# An antibody Fv against an EthD domain-containing protein

The target is an EthD domain-containing protein from an uncultured Rubrobacteraceae bacterium.

Target sequence: MTKAMFTLYRRTDMSGDQFRDYWQNTHALIAVKMPGLKKYVQNHALATEEGEPPIAGIAEVYFDSVETMQDALSSPEGEAAIADLQNFTDAEKTTTVVVDEVEVV

Starting design: VH: EVQLQESGAELVRPGTSVKMSCKAAGYTFTSDYIGWVKQRPGHGLEWIGDIRPSDGKTNYNEKFKGKATLTADTSSSTAYMQLSSLTSEDSALYYCARKDFFLWFAFAYWGQGTLVTVSA VL: DIVMTQSPASLSASVGETVTITCRASENNIFYFTWYQQKQGKSPQLLVYNLNKLAEGVPSRFSGSGSGTQFSLKINSLQPEDFGSYYCQHPRSSSNTFGTGTKLEIK

Co-folded model of the target and the binder:
Amino acid sequence: MTKAMFTLYRRTDMSGDQFRDYWQNTHALIAVKMPGLKKYVQNHALATEEGEPPIAGIAEVYFDSVETMQDALSSPEGEAAIADLQNFTDAEKTTTVVVDEVEVV
Amino acid sequence: EVQLQESGAELVRPGTSVKMSCKAAGYTFTSDYIGWVKQRPGHGLEWIGDIRPSDGKTNYNEKFKGKATLTADTSSSTAYMQLSSLTSEDSALYYCARKDFFLWFAFAYWGQGTLVTVSA
Amino acid sequence: DIVMTQSPASLSASVGETVTITCRASENNIFYFTWYQQKQGKSPQLLVYNLNKLAEGVPSRFSGSGSGTQFSLKINSLQPEDFGSYYCQHPRSSSNTFGTGTKLEIK
């Protein structure tokens, strides 16, 4: 399975709670519409006594192949999901990596 | 190293067709799209369409539907573009370029261009 | 479809100056935003992809940025080899509109 990971940073004009709420309750409904999406995982960074962490979260999207991922990300639904990141993330800081997942245990 | 070698310049008459080629080397010629771009003096760069050799999927700029036809032959690692019903407006430099999915669909590698001159 | 408006159309600057080229898009999806450099008589070359990622071999004096519908390419400490044309682009499978271009001339 092919997976893409997005390292997400919170917009400076949003609280940590506003970021988490938008991601879970608004963005998720947009992202799950991507064609061929097999699994969508939200990894929410835990706040510490030092406050909100620099990386607010990591999104993971799973597809059967690179070609299926290409088709999803270039579909109207995929483009809408990517565009929506600007509504709750500092998109200039977002990093992306496409990985081949190896499960060790 | 990725290399795209385009076919040579064409001098053709109005109303005819021309077919140009883009031969790829140095990568797997199946998964990334090969795009085609038109450039005329004063008109900048204009995307025509692209083709994914692995499954033959094509995308066309609406402006070029009916004008351009894209094909690919994976056995020779060559993409082709045919332009039909040529007019003087089709006189241009035509680039092929590889879209790199891992670079967010950017055209990472470009051929040297094929000059097409349509002259009566 | 995406409409890309690029400014300025031409720009003259001296070696060592900092210049900024701007592109306005009709849609606000910055993740695909791309810049190309085309030197006279040469093919275009990828300069910046994914808004602010430099292509291999591109000097650090180049930087891309943007927010909303406005995107910029900045060249710090302009060098003689930087003259040529610059194009923004929004590369997608269904829409690959290029900006109108900016010709950068070194004084």

Numbering is sequential along each chain. Binder residues carry VH or VL, and all others are the target's. Every structure and outcome here is computed, not measured.

The Fv starts on a mostly helical surface. VH Arg52 and VH Lys57 form salt bridges with Asp71, while VH Phe101 and VH Trp104 cover hydrophobic side chains. The VL loops run from Leu73 to Thr94. Each trial alters the template, the best design so far.

## The CDR-H3 and CDR-L1 contacts and their neighbours

Trial 1 combines VH F101S and VL N29H. The phenylalanine packs against Val66, Met69, Gln70 and Leu73; the asparagine touches Ala83 and hydrogen-bonds to the Glu79 backbone. Against the template, the pair is predicted to give a poorer binder. Serine reaches only Gln70, and histidine makes no lasting contact. Lost hydrophobic packing is a plausible cause, though either change could contribute.

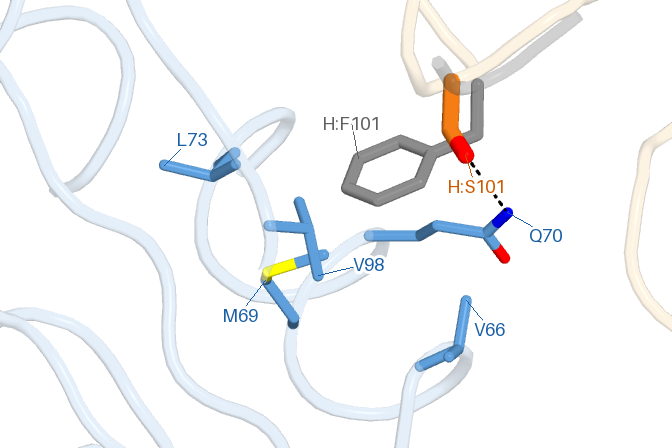
VH F101S near Val66, Met69, Gln70 and Leu73, with the old side chain gray, the new one orange and target residues blue. Here and below, any dashes link polar atoms that lie close in one sampled model; the description keeps to bonds found in a majority of the models.

Trial 2, VL R92H, replaces a CDR-L3 arginine salt-bridged to Glu79. The binder is expected to bind about as tightly. Histidine packs against and hydrogen-bonds to Glu79 and Ser74, which may offset the lost charge pair.

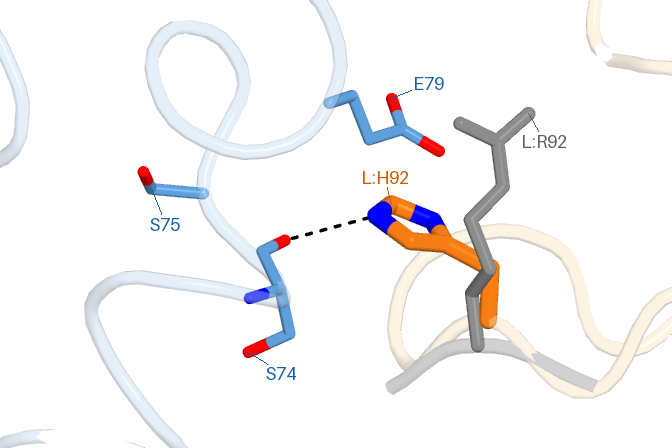
VL R92H beside Ser74, Ser75 and Glu79.

Trial 3 pairs VH S31K, in CDR-H1, with VH D100V, in CDR-H3. The serine's backbone hydrogen-bonds to Gln70; the aspartate has no stable target contact. Predicted verdict: an equivalent binder. Lysine only grazes Gln70 and valine stays clear of the target, suggesting that neither adds much.

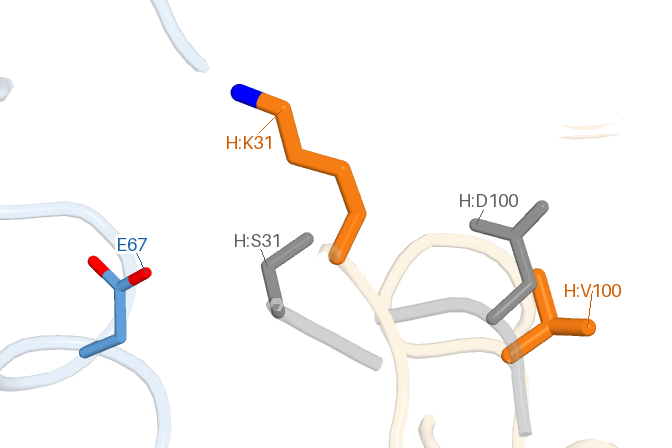
VH S31K and VH D100V, with Glu67.

Trial 4, VL I30Y, replaces an isoleucine lying against Gln86 and Ala91. This is predicted to leave binding essentially unchanged. Tyrosine brushes Ile82 and Ala83, and VL Asn28 and VL Asn29 lose their hydrogen bonds. New packing of VH Trp104 on Leu73 may compensate.

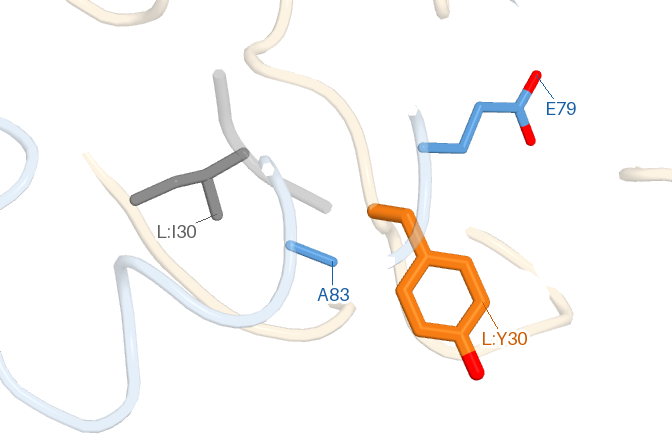
VL I30Y near Glu79 and Ala83, with the old binder laid onto the new pose.

## The VH loops around Gln70 and Asp71

Trial 5 makes VH Y33L and VH F105Y. The tyrosine skims Gln70 and Asp71, and the phenylalanine packs against Gln70. The binder is expected to bind far less tightly. No reliable binding arrangement emerges, so contacts cannot explain the drop or assign it to either change.

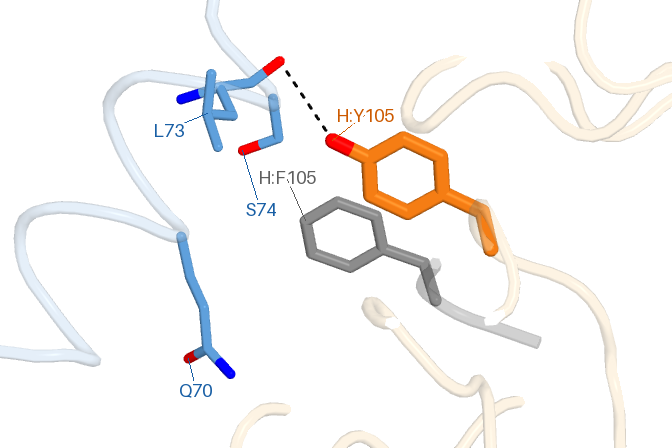
VH F105Y beside Gln70, Leu73 and Ser74.

Trial 6, VH D32V, replaces an aspartate that just reaches Gln70. Predicted verdict: an impaired binder. Valine has no lasting target contact, and VL Tyr32 comes off Ile82. The aspartate may support the surrounding loops more than it grips the target.

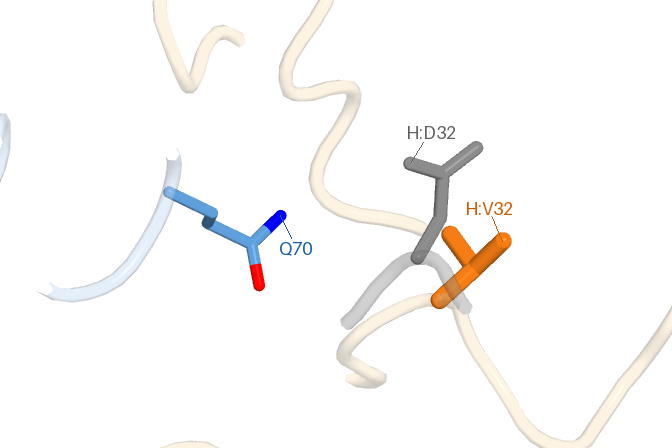
VH D32V near Gln70.

Trial 7, VH R52Y, replaces the CDR-H2 arginine that packs against Glu67, hydrogen-bonds to Gln70 and pairs with Asp71. This is predicted to give a much poorer binder. The model cannot place the Fv with confidence. Tyrosine lacks the positive charge and flexible reach that probably suit this acidic patch.

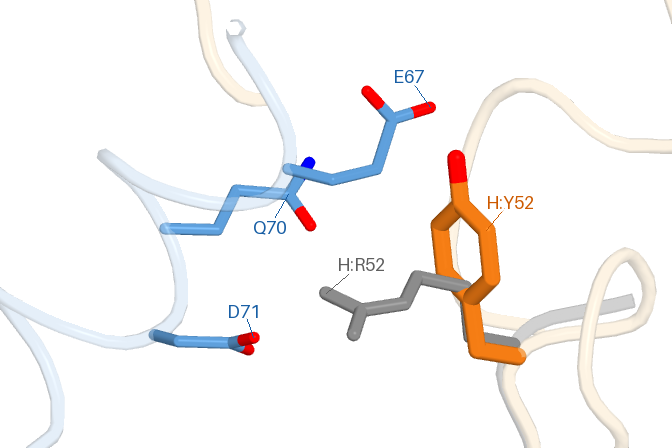
VH R52Y near Glu67, Gln70 and Asp71, with the variant laid onto the earlier pose.

Trial 8 combines VH Y33D and VH R52W, replacing both residues that face Gln70 and Asp71 in trials 5 and 7. The binder is expected to bind far less tightly. Its placement is again uncertain. Losing the arginine may suffice, although an aspartate near Asp71 could add repulsion.

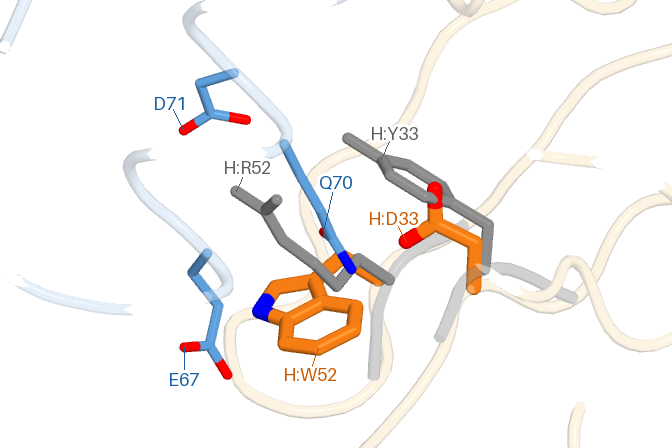
VH R52W and VH Y33D near Glu67, Gln70 and Asp71, with the variant laid onto the earlier pose.

## The VL loops and the rim of the site

Trial 9 makes VL N28V and VL Y32G. The asparagine hydrogen-bonds to Gln86 through side chain and backbone; the tyrosine bonds to the Leu73 backbone and packs against Ile82. Predicted verdict: an equivalent binder. Valine keeps the backbone bond, while glycine loses the tyrosine's contacts. A new backbone bond from VL Ile30 to Gln86 may partly compensate.

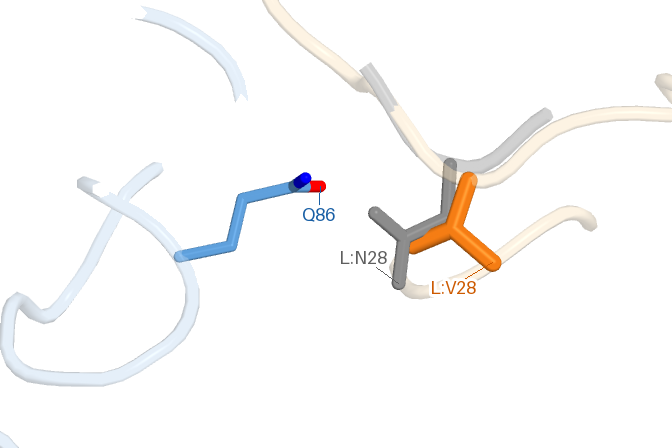
VL N28V beside Gln86.

Trial 10, VL S93V, replaces a serine hydrogen-bonded to Ser74. This is predicted to leave binding about the same. Valine packs against Ser74 instead, so the hydroxyl appears dispensable.

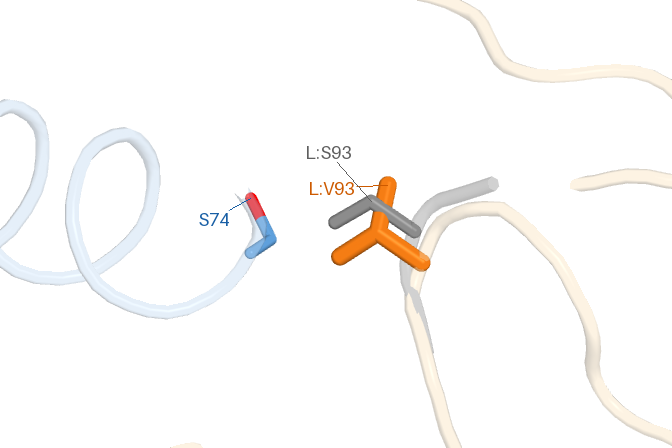
VL S93V beside Ser74.

Trial 11 makes VH S31K alone, at the serine whose backbone bonds to Gln70. The binder is expected to bind about as tightly. Lysine keeps that bond, which needs no particular side chain, and forms no salt bridge.

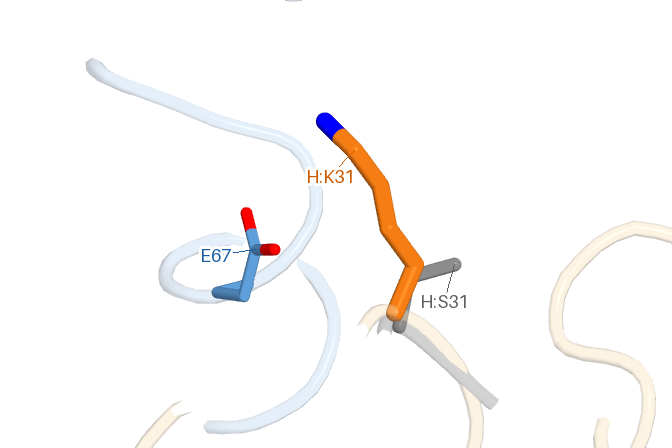
VH S31K near Glu67.

Trial 12, VL P91M, replaces a CDR-L3 proline with no stable target contact. Predicted verdict: an improved binder, which becomes the template. Methionine packs against Ser74, the VL Ser93 backbone bonds to Glu79, and VL Ser94 bonds to Ser74. The longer side chain and freer backbone probably let the loop settle against the target.

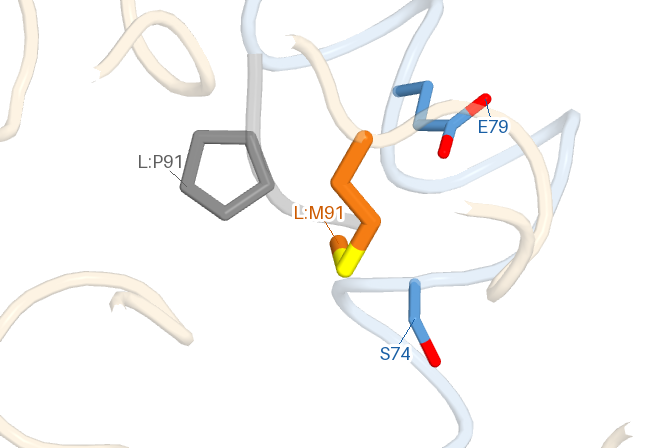
VL P91M near Ser74 and Glu79.

## Aromatic and loop positions across both chains

Trial 13 combines VH S54G and VL Y32E. In this template the serine hydrogen-bonds to Glu67, while the tyrosine bonds to the Leu73 backbone and packs against Glu79 and Ile82. The pair is predicted to give a poorer binder. Glycine loses the bond, glutamate only grazes Ile82, and VL Met91 and VL Ser94 release Ser74. Since trial 9 tolerates losing this tyrosine, negative charge near Glu79 or the missing serine may be responsible.

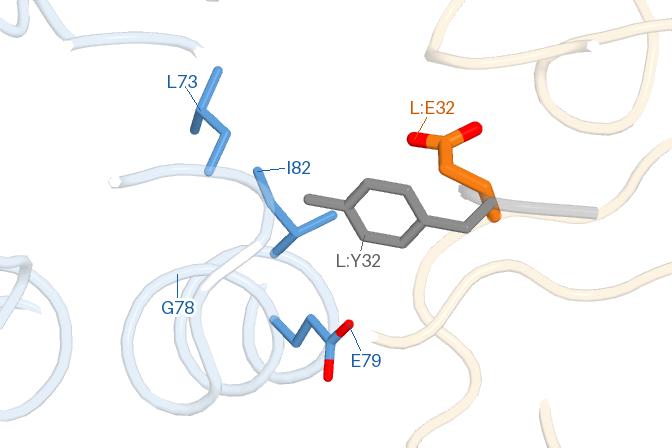
VL Y32E among Leu73, Gly78, Glu79 and Ile82.

Trial 14 makes VH Y33R and VH F102T. The tyrosine skims Gln70 and Asp71, and the phenylalanine rests on Val98. The binder is expected to bind about as tightly. Arginine scarcely reaches Asp71, and VH Lys57 loses its salt bridge. Threonine leaves Val98, but VH Phe101 takes up that contact, perhaps cushioning the loss.

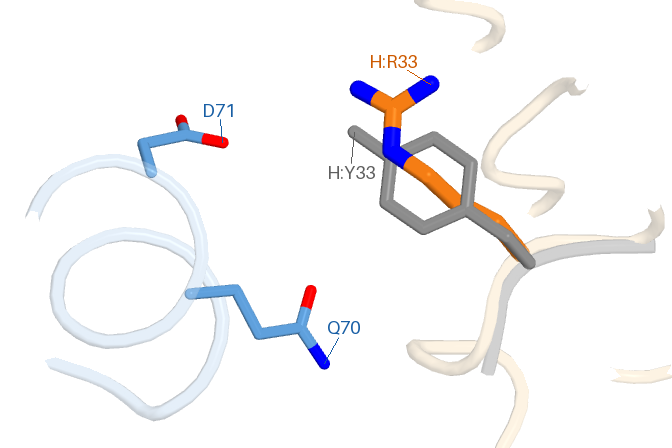
VH Y33R near Gln70 and Asp71.

Trial 15, VH F105P, replaces a ring now packed against Gln70 and Leu73. Predicted verdict: an impaired binder. Proline makes no lasting contact and the Fv shifts, pulling VH Phe101 off Val66 and Met69 and VH Trp104 off Phe6. Proline probably distorts CDR-H3 as well as removing packing.

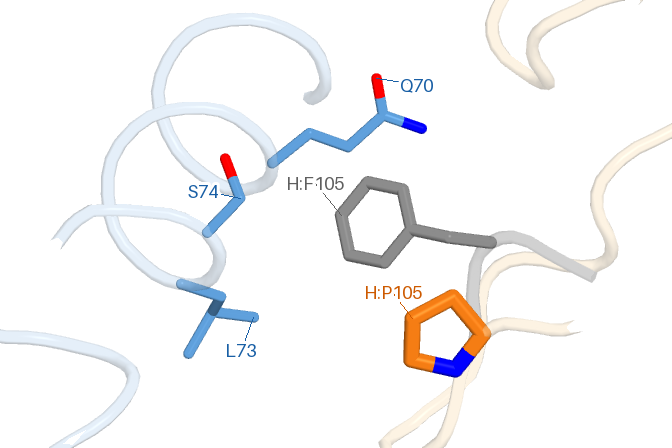
VH F105P near Gln70, Leu73 and Ser74.

Trial 16 pairs VH D100V with VL L51F, in CDR-L2. The aspartate has no stable target contact, and the leucine packs against Glu92. The pair is predicted to give a better binder and becomes the template. Valine stays off the target, while phenylalanine spans Ala91 and Glu92. The broader ring is a plausible source of the gain, but it is never tried alone.

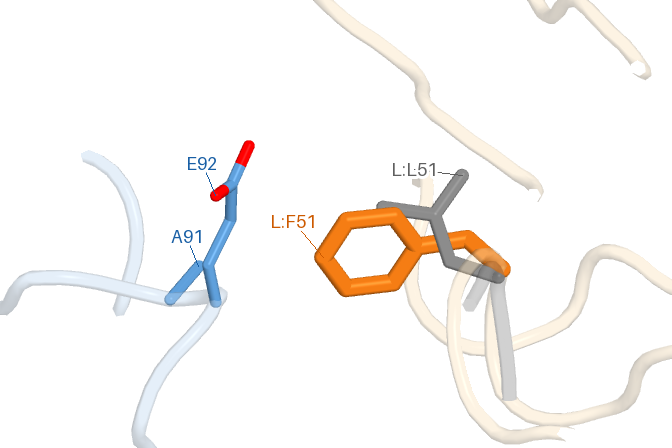
VL L51F beside Ala91 and Glu92.

Trial 17 makes VH F102L and VL S93G. The phenylalanine rests on Val98, and the serine bonds to Glu79 through backbone and side chain. The binder is expected to bind about as tightly. Leucine still covers Val98 and glycine keeps the backbone bond, which may suffice even though VL Met91 leaves Ser74.

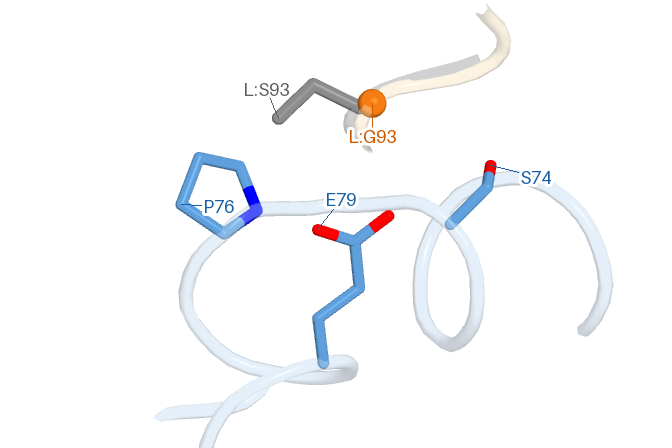
VL S93G near Ser74, Pro76 and Glu79.

## The final interface

The best design is the trial 16 template, carrying VL P91M, VH D100V and VL L51F. It is predicted to bind far better than the start, with a confidently modelled interface.

Final design: VH: EVQLQESGAELVRPGTSVKMSCKAAGYTFTSDYIGWVKQRPGHGLEWIGDIRPSDGKTNYNEKFKGKATLTADTSSSTAYMQLSSLTSEDSALYYCARKVFFLWFAFAYWGQGTLVTVSA VL: DIVMTQSPASLSASVGETVTITCRASENNIFYFTWYQQKQGKSPQLLVYNFNKLAEGVPSRFSGSGSGTQFSLKINSLQPEDFGSYYCQHMRSSSNTFGTGTKLEIK

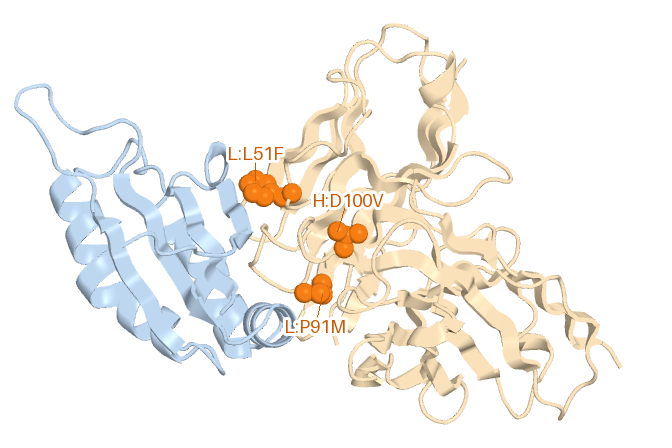
The final complex, with the target pale blue, the binder pale orange and side chains that differ from the start as orange spheres.

## What the target wants

The predictions favor arginine at VH 52, facing Glu67, Gln70 and Asp71, and large hydrophobic side chains in CDR-H3. VH Phe101 covers Val66, Met69 and Leu73, and VH Phe105 lies against Gln70 and Leu73. VH Trp104 and VL Phe31 flank Ile82, though neither is varied.

They also favor methionine at VL 91, near Ser74, and phenylalanine at VL 51, over Ala91 and Glu92, the latter tried only with VH Val100. VH 31 and 102 and VL 28, 30, 92 and 93 tolerate the changes tried.

The predictions argue against an aromatic at VH 52, proline at VH 105 and valine at VH 32. Paired changes suggest, less firmly, avoiding a small polar residue at VH 101 and acidic residues at VH 33 or VL 32, close to the target's own carboxylates.